Q: The target is a Bacillota protein containing a pyruvate/ketoisovalerate oxidoreductase catalytic domain, and the design is a 65-residue minibinder.

Target: MLEMRIHGRGGQGVVTLAELLAKTALKAGQEAQTLPFFGVERRGAAVKAAVRFDSRPIKVRSLSYQPDILVLMHENLLSIGLDDGYAPDAFIVANGENPLPVSQKHWLVDAVGIAVRNDLVYGGEPFINVPMLGALSRILDLPFSLVEETIQEQWSGPKAVPNIAAAKEAYEAVRQIEGGGSHA

Starting design: SETDEEIQDYLEYFLEALDKIREAYESGKLTEEDVREVLQIYIDWIFKQLGPENAREALRRAAER

Structure prediction before any mutation:
Amino acid sequence: MLEMRIHGRGGQGVVTLAELLAKTALKAGQEAQTLPFFGVERRGAAVKAAVRFDSRPIKVRSLSYQPDILVLMHENLLSIGLDDGYAPDAFIVANGENPLPVSQKHWLVDAVGIAVRNDLVYGGEPFINVPMLGALSRILDLPFSLVEETIQEQWSGPKAVPNIAAAKEAYEAVRQIEGGGSHA
Amino acid sequence: SETDEEIQDYLEYFLEALDKIREAYESGKLTEEDVREVLQIYIDWIFKQLGPENAREALRRAAER
């Protein structure tokens, strides 16, 4: 079983990303599960989501607090994300362009820039869930055609076009950064 | 039954979340609006996982506690 934990702001966005990623994995023939949970930050609730992947059915009672993949929807969540715990060989996936000051291997994608370029801005806020879906699907080796199907089911007709473009840009742009090793 | 066991698994997860939400509210770390937002996320999740009939049963059991 592979477990991912997603840290973000505004809990609906995090849970939505988790659900879209789980749908994409299900289309690829995997078993997938989402689990919401929260932490308390200085100014309110930090809603999180776990996503689990397996070849076999997944039971709810087996929640692990040591994910294999830590996802940061904003780079300022790094310290909170690390404090919540992770598996010894976990890697990080972050929305951002700059290498993180961490010993773990990590992946980067500029989800904000991609959202803005593809006109995914609502109420002045970039919608980064779709770029992050694209990046995470690449990292999990999920075929982009299944990402496209997931998006087409979520957004009808013309609304799917900019979302598919944003997901594809992120799928192709996400890049791995080797960590600083244990000497960090 | 397997259905009853599944309802109970989601119920137990939800009840643990309720305890944490209550603690955070009582300590002043969450507003009433924060509590409503977080609860809605868990409720929506239960409905998506179990479907409407089983979700209502899970929430009915939660209300008894």

How does the binder sit?

A: Its first two helices and their connecting loop face the target. Binder Tyr13, Tyr42 and Trp45 lie along the target strand from Thr34 to Phe37, while Lys20, Ile21 and Val38 meet target Phe38 in the following loop. All structures and outcomes here come from computation, not experiment.

Q: What does mutating binder Glu64 to Arg do?

A: Glu64, on helix 3, has no lasting target contact, and the mutation is predicted to be harmless. Arginine finds no partner either. Binder Tyr10 and Tyr13 lose contact with target Val60, at no apparent cost. The starting design remains the parent, the best so far, from which each mutant is made.

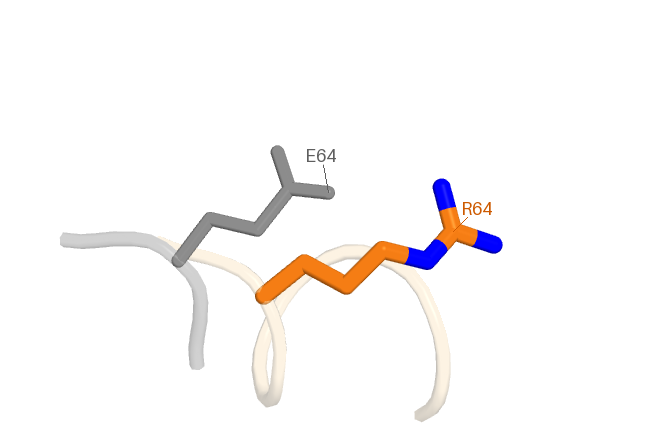
Binder Glu64 to Arg, with the old side chain gray and the new orange; target residues, blue in close-ups, are too distant to appear. In every panel, a dashed line is a polar contact in that particular model; the text goes by what most predictions agree on, which may be fewer bonds.

Q: And Asp34 to Ala?

A: Asp34, on helix 2, grazes target Gly44 and Ala45. Predicted binding is about the same, so the parent stays. Alanine makes no stable contact, suggesting that the original touch adds little.

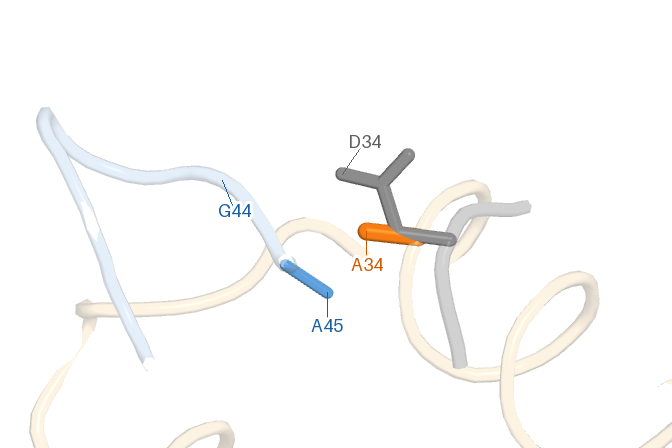
Binder Asp34 to Ala, beside target Gly44 and Ala45.

Q: What about Glu16 to Leu?

A: Glu16, on helix 1, lightly touches target Arg61. This mutant is predicted to bind more weakly and is dropped. Leucine engages nothing steadily, and removing a negative charge near the arginine may cost some longer-range attraction.

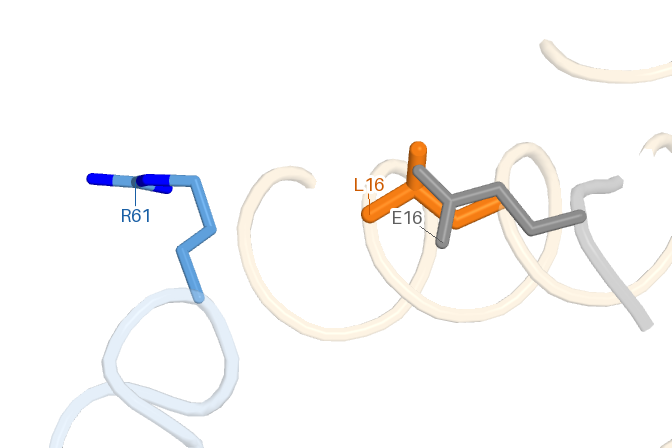
Binder Glu16 to Leu, near target Arg61.

Q: And Glu12 to Asn?

A: Glu12, also on helix 1, forms a salt bridge with target Arg61. The mutation is predicted to be harmless, though it is not kept. The bridge disappears, as does binder Leu30's contact with target Gly44. The contacts don't explain why this matters less than replacing Glu16.

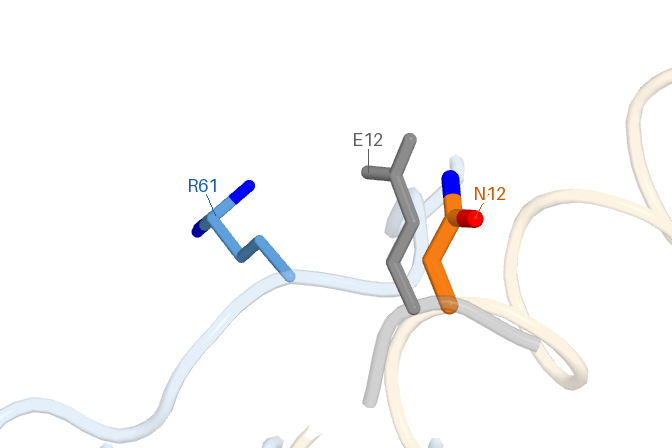
Binder Glu12 to Asn, near target Arg61.

Q: What if Tyr13 to Gly, Ala17 to Met, Val38 to Ile and Tyr42 to Val come together?

A: Tyr13 rests against target Leu35, Pro36, Val60 and Leu63 and hydrogen-bonds to Pro36's backbone. Ala17 grazes target Phe38, Val38 presses against it, and Tyr42 covers target Pro36 through Phe38. The mutant is predicted to bind far more weakly and is discarded. No reliable bound arrangement emerges. Losing both aromatic rings is a plausible cause, but no mutation is isolated here.

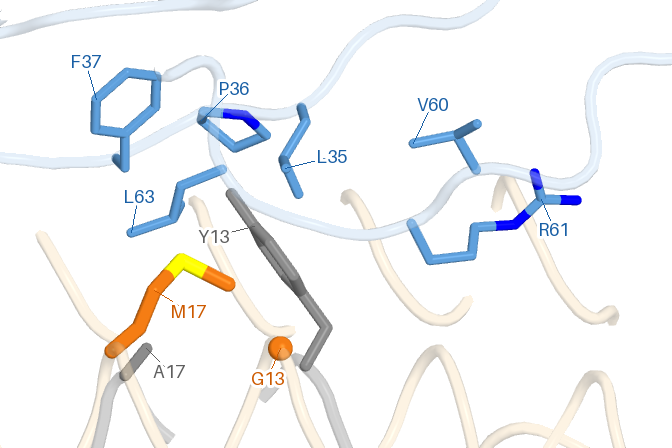
Binder Tyr13 to Gly and Ala17 to Met, with target Leu35, Pro36, Val60 and Leu63.

Q: How about Tyr13 to Val, Glu37 to Thr, Tyr42 to Ile and Trp45 to Met?

A: The tyrosines sit as before, and Glu37 has no steady partner. Trp45 lies over target Thr34, Leu35 and Pro36, hydrogen-bonding to Thr34's backbone. The set is predicted to be very harmful, so the parent stands. The binder cannot be placed with confidence, perhaps because the replacements along the strand offer neither flat rings nor side-chain hydrogen-bond donors.

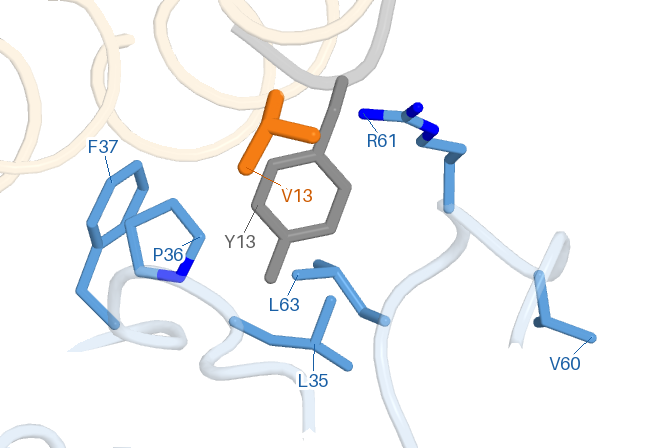
Binder Tyr13 to Val, with target Leu35, Pro36, Val60 and Leu63.

Q: What does Lys48 to Gly do?

A: Lys48, on helix 2, forms a salt bridge with target Glu19. Predicted binding hardly changes, and the parent is retained. The bridge goes, along with binder Tyr42's contact with target Phe37. Water may compete well enough for these charges that pairing them gains little.

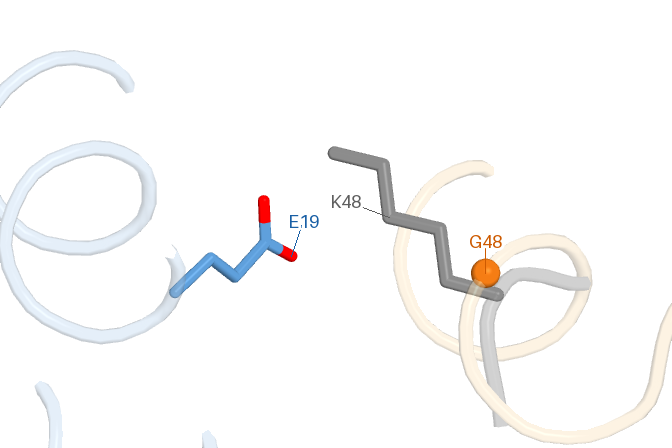
Binder Lys48 to Gly, opposite target Glu19.

Q: And Asp9 to Trp, Leu30 to Lys, Ile41 to Asn and Trp45 to Phe?

A: Asp9 brushes target Val60 and Arg61, Leu30 meets target Gly44 and Ala45, Ile41 touches target Val47, and Trp45 holds the strand. This mutant is predicted to bind more weakly and is set aside.

It sits differently, with Trp9 against target Gln33, Leu35 and Arg61 and hydrogen-bonded to Val60's backbone. Lys30 reaches target Val40, Asn41 meets target Phe38, and Phe45 touches target Pro36 and Phe38. Phenylalanine cannot donate tryptophan's hydrogen bond, which may contribute to the loss.

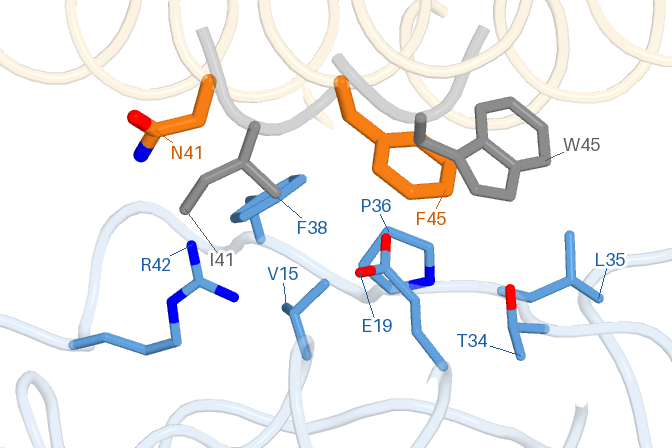
Binder Trp45 to Phe and Ile41 to Asn, with target Thr34, Leu35, Pro36 and Phe38.

Q: What of Lys20 to Asn, Ile41 to Tyr, Tyr42 to Met and Gln49 to Thr?

A: Lys20 and Tyr42 both contact target Phe38, Ile41 meets target Val47, and Gln49 skims target Thr34. The combination is predicted to be very harmful and is dropped. It has no dependable placement; lost packing around Phe38 or crowding by the larger Tyr41 could be responsible.

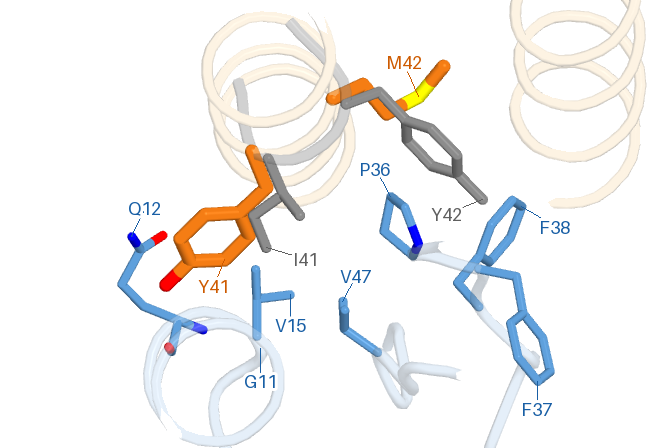
Binder Ile41 to Tyr and Tyr42 to Met, overlaid on the parent's pose near target Pro36, Phe38 and Val47.

Q: And Asp9 to Glu with Leu30 to Phe?

A: Asp9, on helix 1, just reaches target Val60 and Arg61, while Leu30, in the loop, lies against target Gly44 and Ala45. The mutant is predicted to bind more tightly and becomes the parent.

Phe30 keeps leucine's contacts and adds target Phe38 and Val40, while Glu9 meets target Lys59. Binder Lys20 gains a hydrogen bond to Phe38's backbone and binder Ala24 touches Val40, though Tyr42 leaves target Phe37. The ring probably fills this hydrophobic patch better, but Glu9 may share the credit.

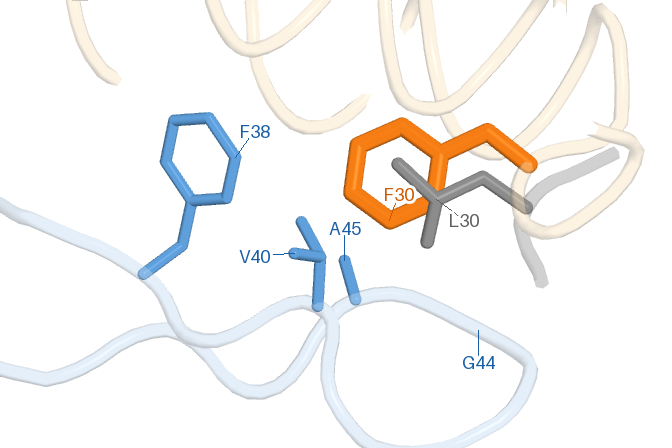
Binder Leu30 to Phe, among target Phe38, Val40, Gly44 and Ala45.

Q: What does Asp44 to Leu do?

A: Asp44, on helix 2, grazes target Gln12. The mutation is predicted to be helpful and is carried forward. Leucine still only grazes Gln12. Elsewhere, binder Gly28's backbone hydrogen-bonds to target Arg43, Asp34 meets target Ala45 and Val38 meets target Val47, while Phe30 loses target Val40. The local contact doesn't explain the gain; leucine, a better helix former than aspartate, may steady helix 2.

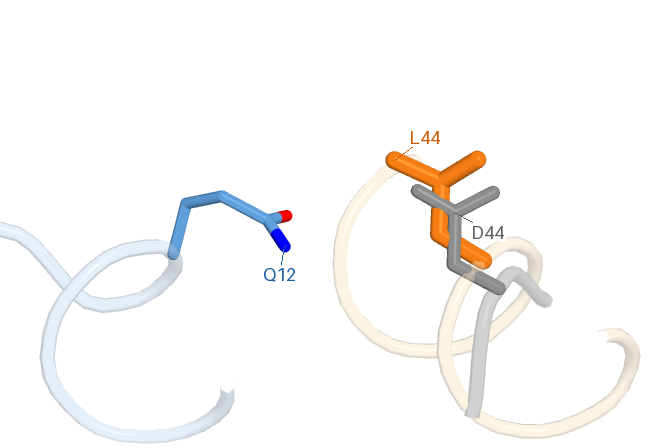
Binder Asp44 to Leu, beside target Gln12.

Q: How about Glu9 to Ile, Asp34 to Ile, Val38 to Pro and Tyr42 to Ile?

A: Glu9 now brushes target Lys59 and Val60, and Asp34 rests on target Gly44 and Ala45. Val38 contacts target Phe38, Ala45 and Val47, while Tyr42 covers target Pro36 and Phe38 and hydrogen-bonds to Pro36's backbone. The mutant is predicted to bind far more weakly and is discarded. No trustworthy complex emerges. Proline may distort helix 2, and Ile42 lacks tyrosine's ring and hydroxyl.

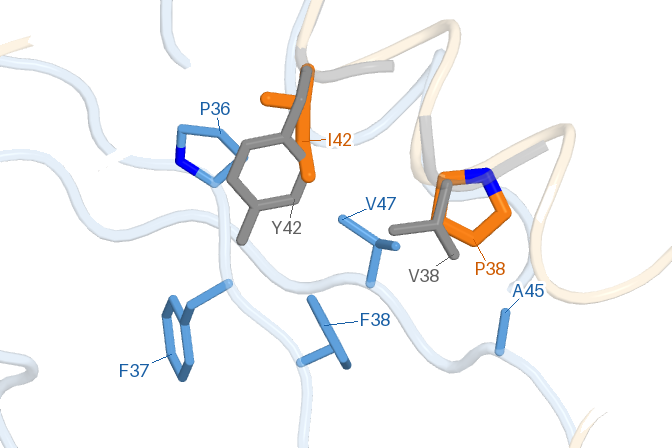
Binder Tyr42 to Ile and Val38 to Pro, overlaid on the parent's pose near target Pro36, Phe38, Ala45 and Val47.

Q: What about Tyr13 to Gly alone?

A: In this parent, Tyr13 touches target Leu35, Pro36 and Val60 and hydrogen-bonds to Pro36's backbone. The mutation is predicted to be very harmful, so tyrosine stays. This change alone leaves the binder without a reliable placement, probably because glycine removes the packing and hydrogen bond while loosening helix 1.

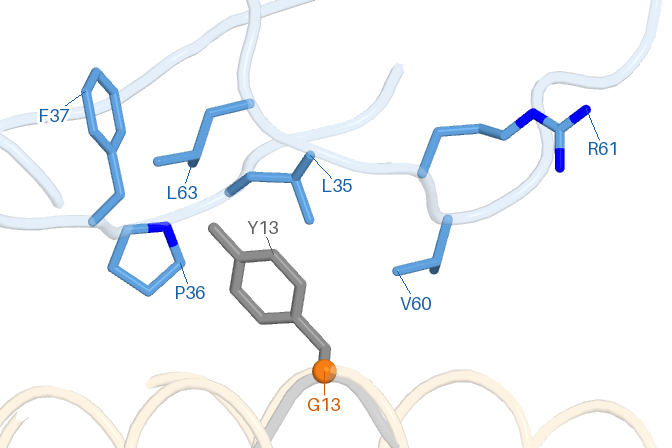
Binder Tyr13 to Gly, overlaid on the parent's pose near target Leu35, Pro36 and Val60.

Q: And Ala24 to Gly, Lys29 to Asn, Val38 to Ile and Ala58 to Leu?

A: Ala24 skims target Val40. Lys29 contacts target Glu41 and Arg43 and hydrogen-bonds to the backbones of Glu41 and Gly44. Val38 meets target Phe38, Ala45 and Val47; Ala58, on helix 3, has no steady partner. Together the mutations are predicted to be helpful, giving a new parent.

Asn29 keeps the backbone bond to Gly44, bonds to Val40's backbone and lies against target Arg42 and Arg43. Contacts at the other mutated sites are unchanged. Binder Glu23 and Phe30 gain contact with Val40, while Phe30 leaves Ala45 and binder Gly28 loses its bond to Arg43. A short amide may suit this loop's backbone, and isoleucine may fill more space, but their effects cannot be separated.

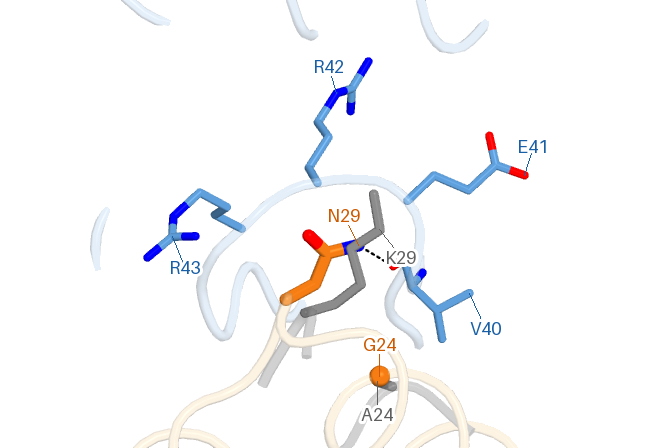
Binder Lys29 to Asn and Ala24 to Gly, along target Val40 through Arg43.

Q: What do Phe30 to Asn and Lys48 to Asn do?

A: Phe30 nestles against target Phe38, Val40 and Gly44, and Lys48 pairs with target Glu19. The mutant is predicted to bind far more weakly and is dropped. Its placement is uncertain. Since glycine at 48 is tolerated in the starting design, the likelier cause is putting a small polar group where Phe30 covers hydrophobic surface.

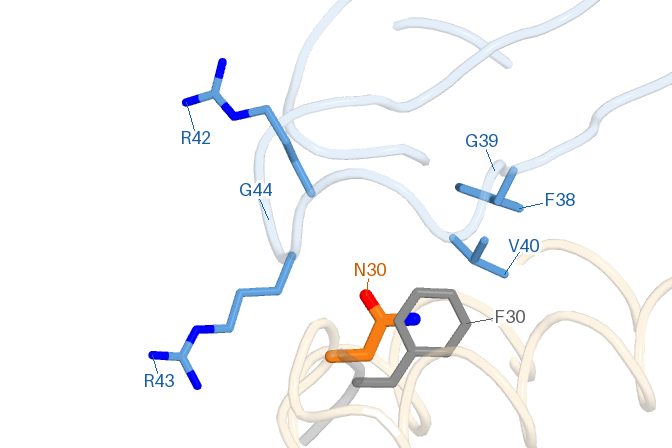
Binder Phe30 to Asn, with target Phe38, Val40 and Gly44.

Q: And Trp45 to His?

A: Trp45 covers target Val15, Thr34, Leu35 and Pro36, hydrogen-bonding to Thr34's backbone and side chain. The mutation is predicted to be very harmful and is not kept. Histidine retains only the backbone bond and the Pro36 contact. Binder Tyr13 loses target Val60, and Lys20 and Ile21 lose target Phe38, although binder Asn29, Ile41 and Tyr42 gain target Glu41, Phe38 and Phe37, respectively. The backbone bond seems insufficient without tryptophan's broad surface.

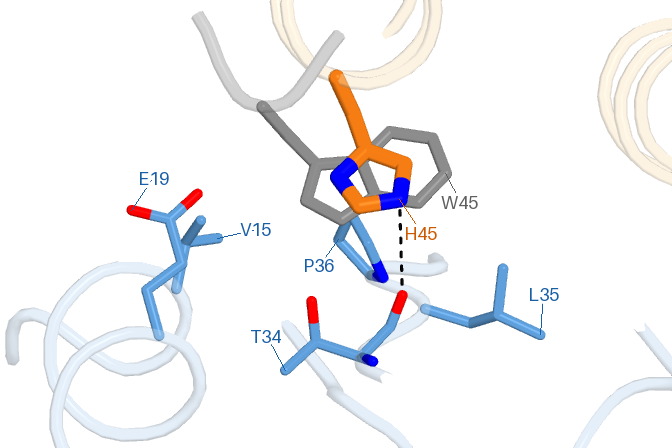
Binder Trp45 to His, with target Val15, Thr34, Leu35 and Pro36.

Q: Which design is best overall?

A: The one carrying Asp9 to Glu, Ala24 to Gly, Lys29 to Asn, Leu30 to Phe, Val38 to Ile, Asp44 to Leu and Ala58 to Leu. It is predicted to bind far more tightly than the start, with a confidently modelled interface.

Final design: SETDEEIQEYLEYFLEALDKIREGYESGNFTEEDVREILQIYILWIFKQLGPENARELLRRAAER

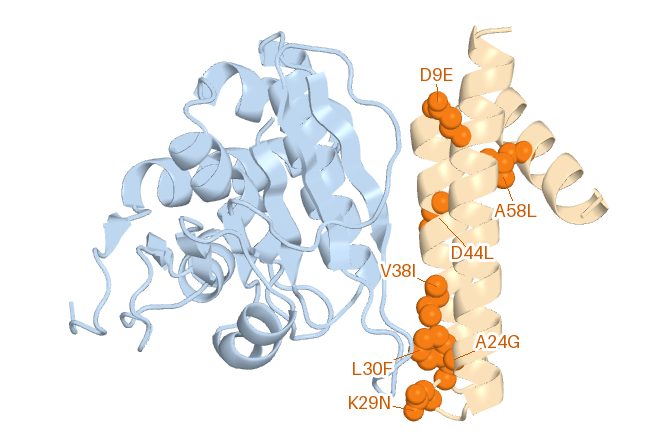
The final complex, with the target pale blue, the binder pale orange and side chains that differ from the start as orange spheres.

Q: What does this target want from a binder?

A: The predictions favor large aromatics that cover the target's Thr34 to Pro36 stretch and hydrogen-bond to its backbone: binder Tyr13, Trp45 and probably Tyr42, which is only changed alongside other residues. Around target Phe38 and Val40, they favor hydrophobic bulk from binder Phe30 and Ile38, with Asn29 bonding to the loop backbone, though that evidence also comes from combined mutations. Leucine is preferred to aspartate at binder position 44.

The salt bridges from binder Glu12 and Lys48 each look dispensable, whereas Glu16 is better kept than turned into leucine. The predictions argue against shrinking the interface aromatics and, less directly, against a polar residue at 30 or proline within helix 2.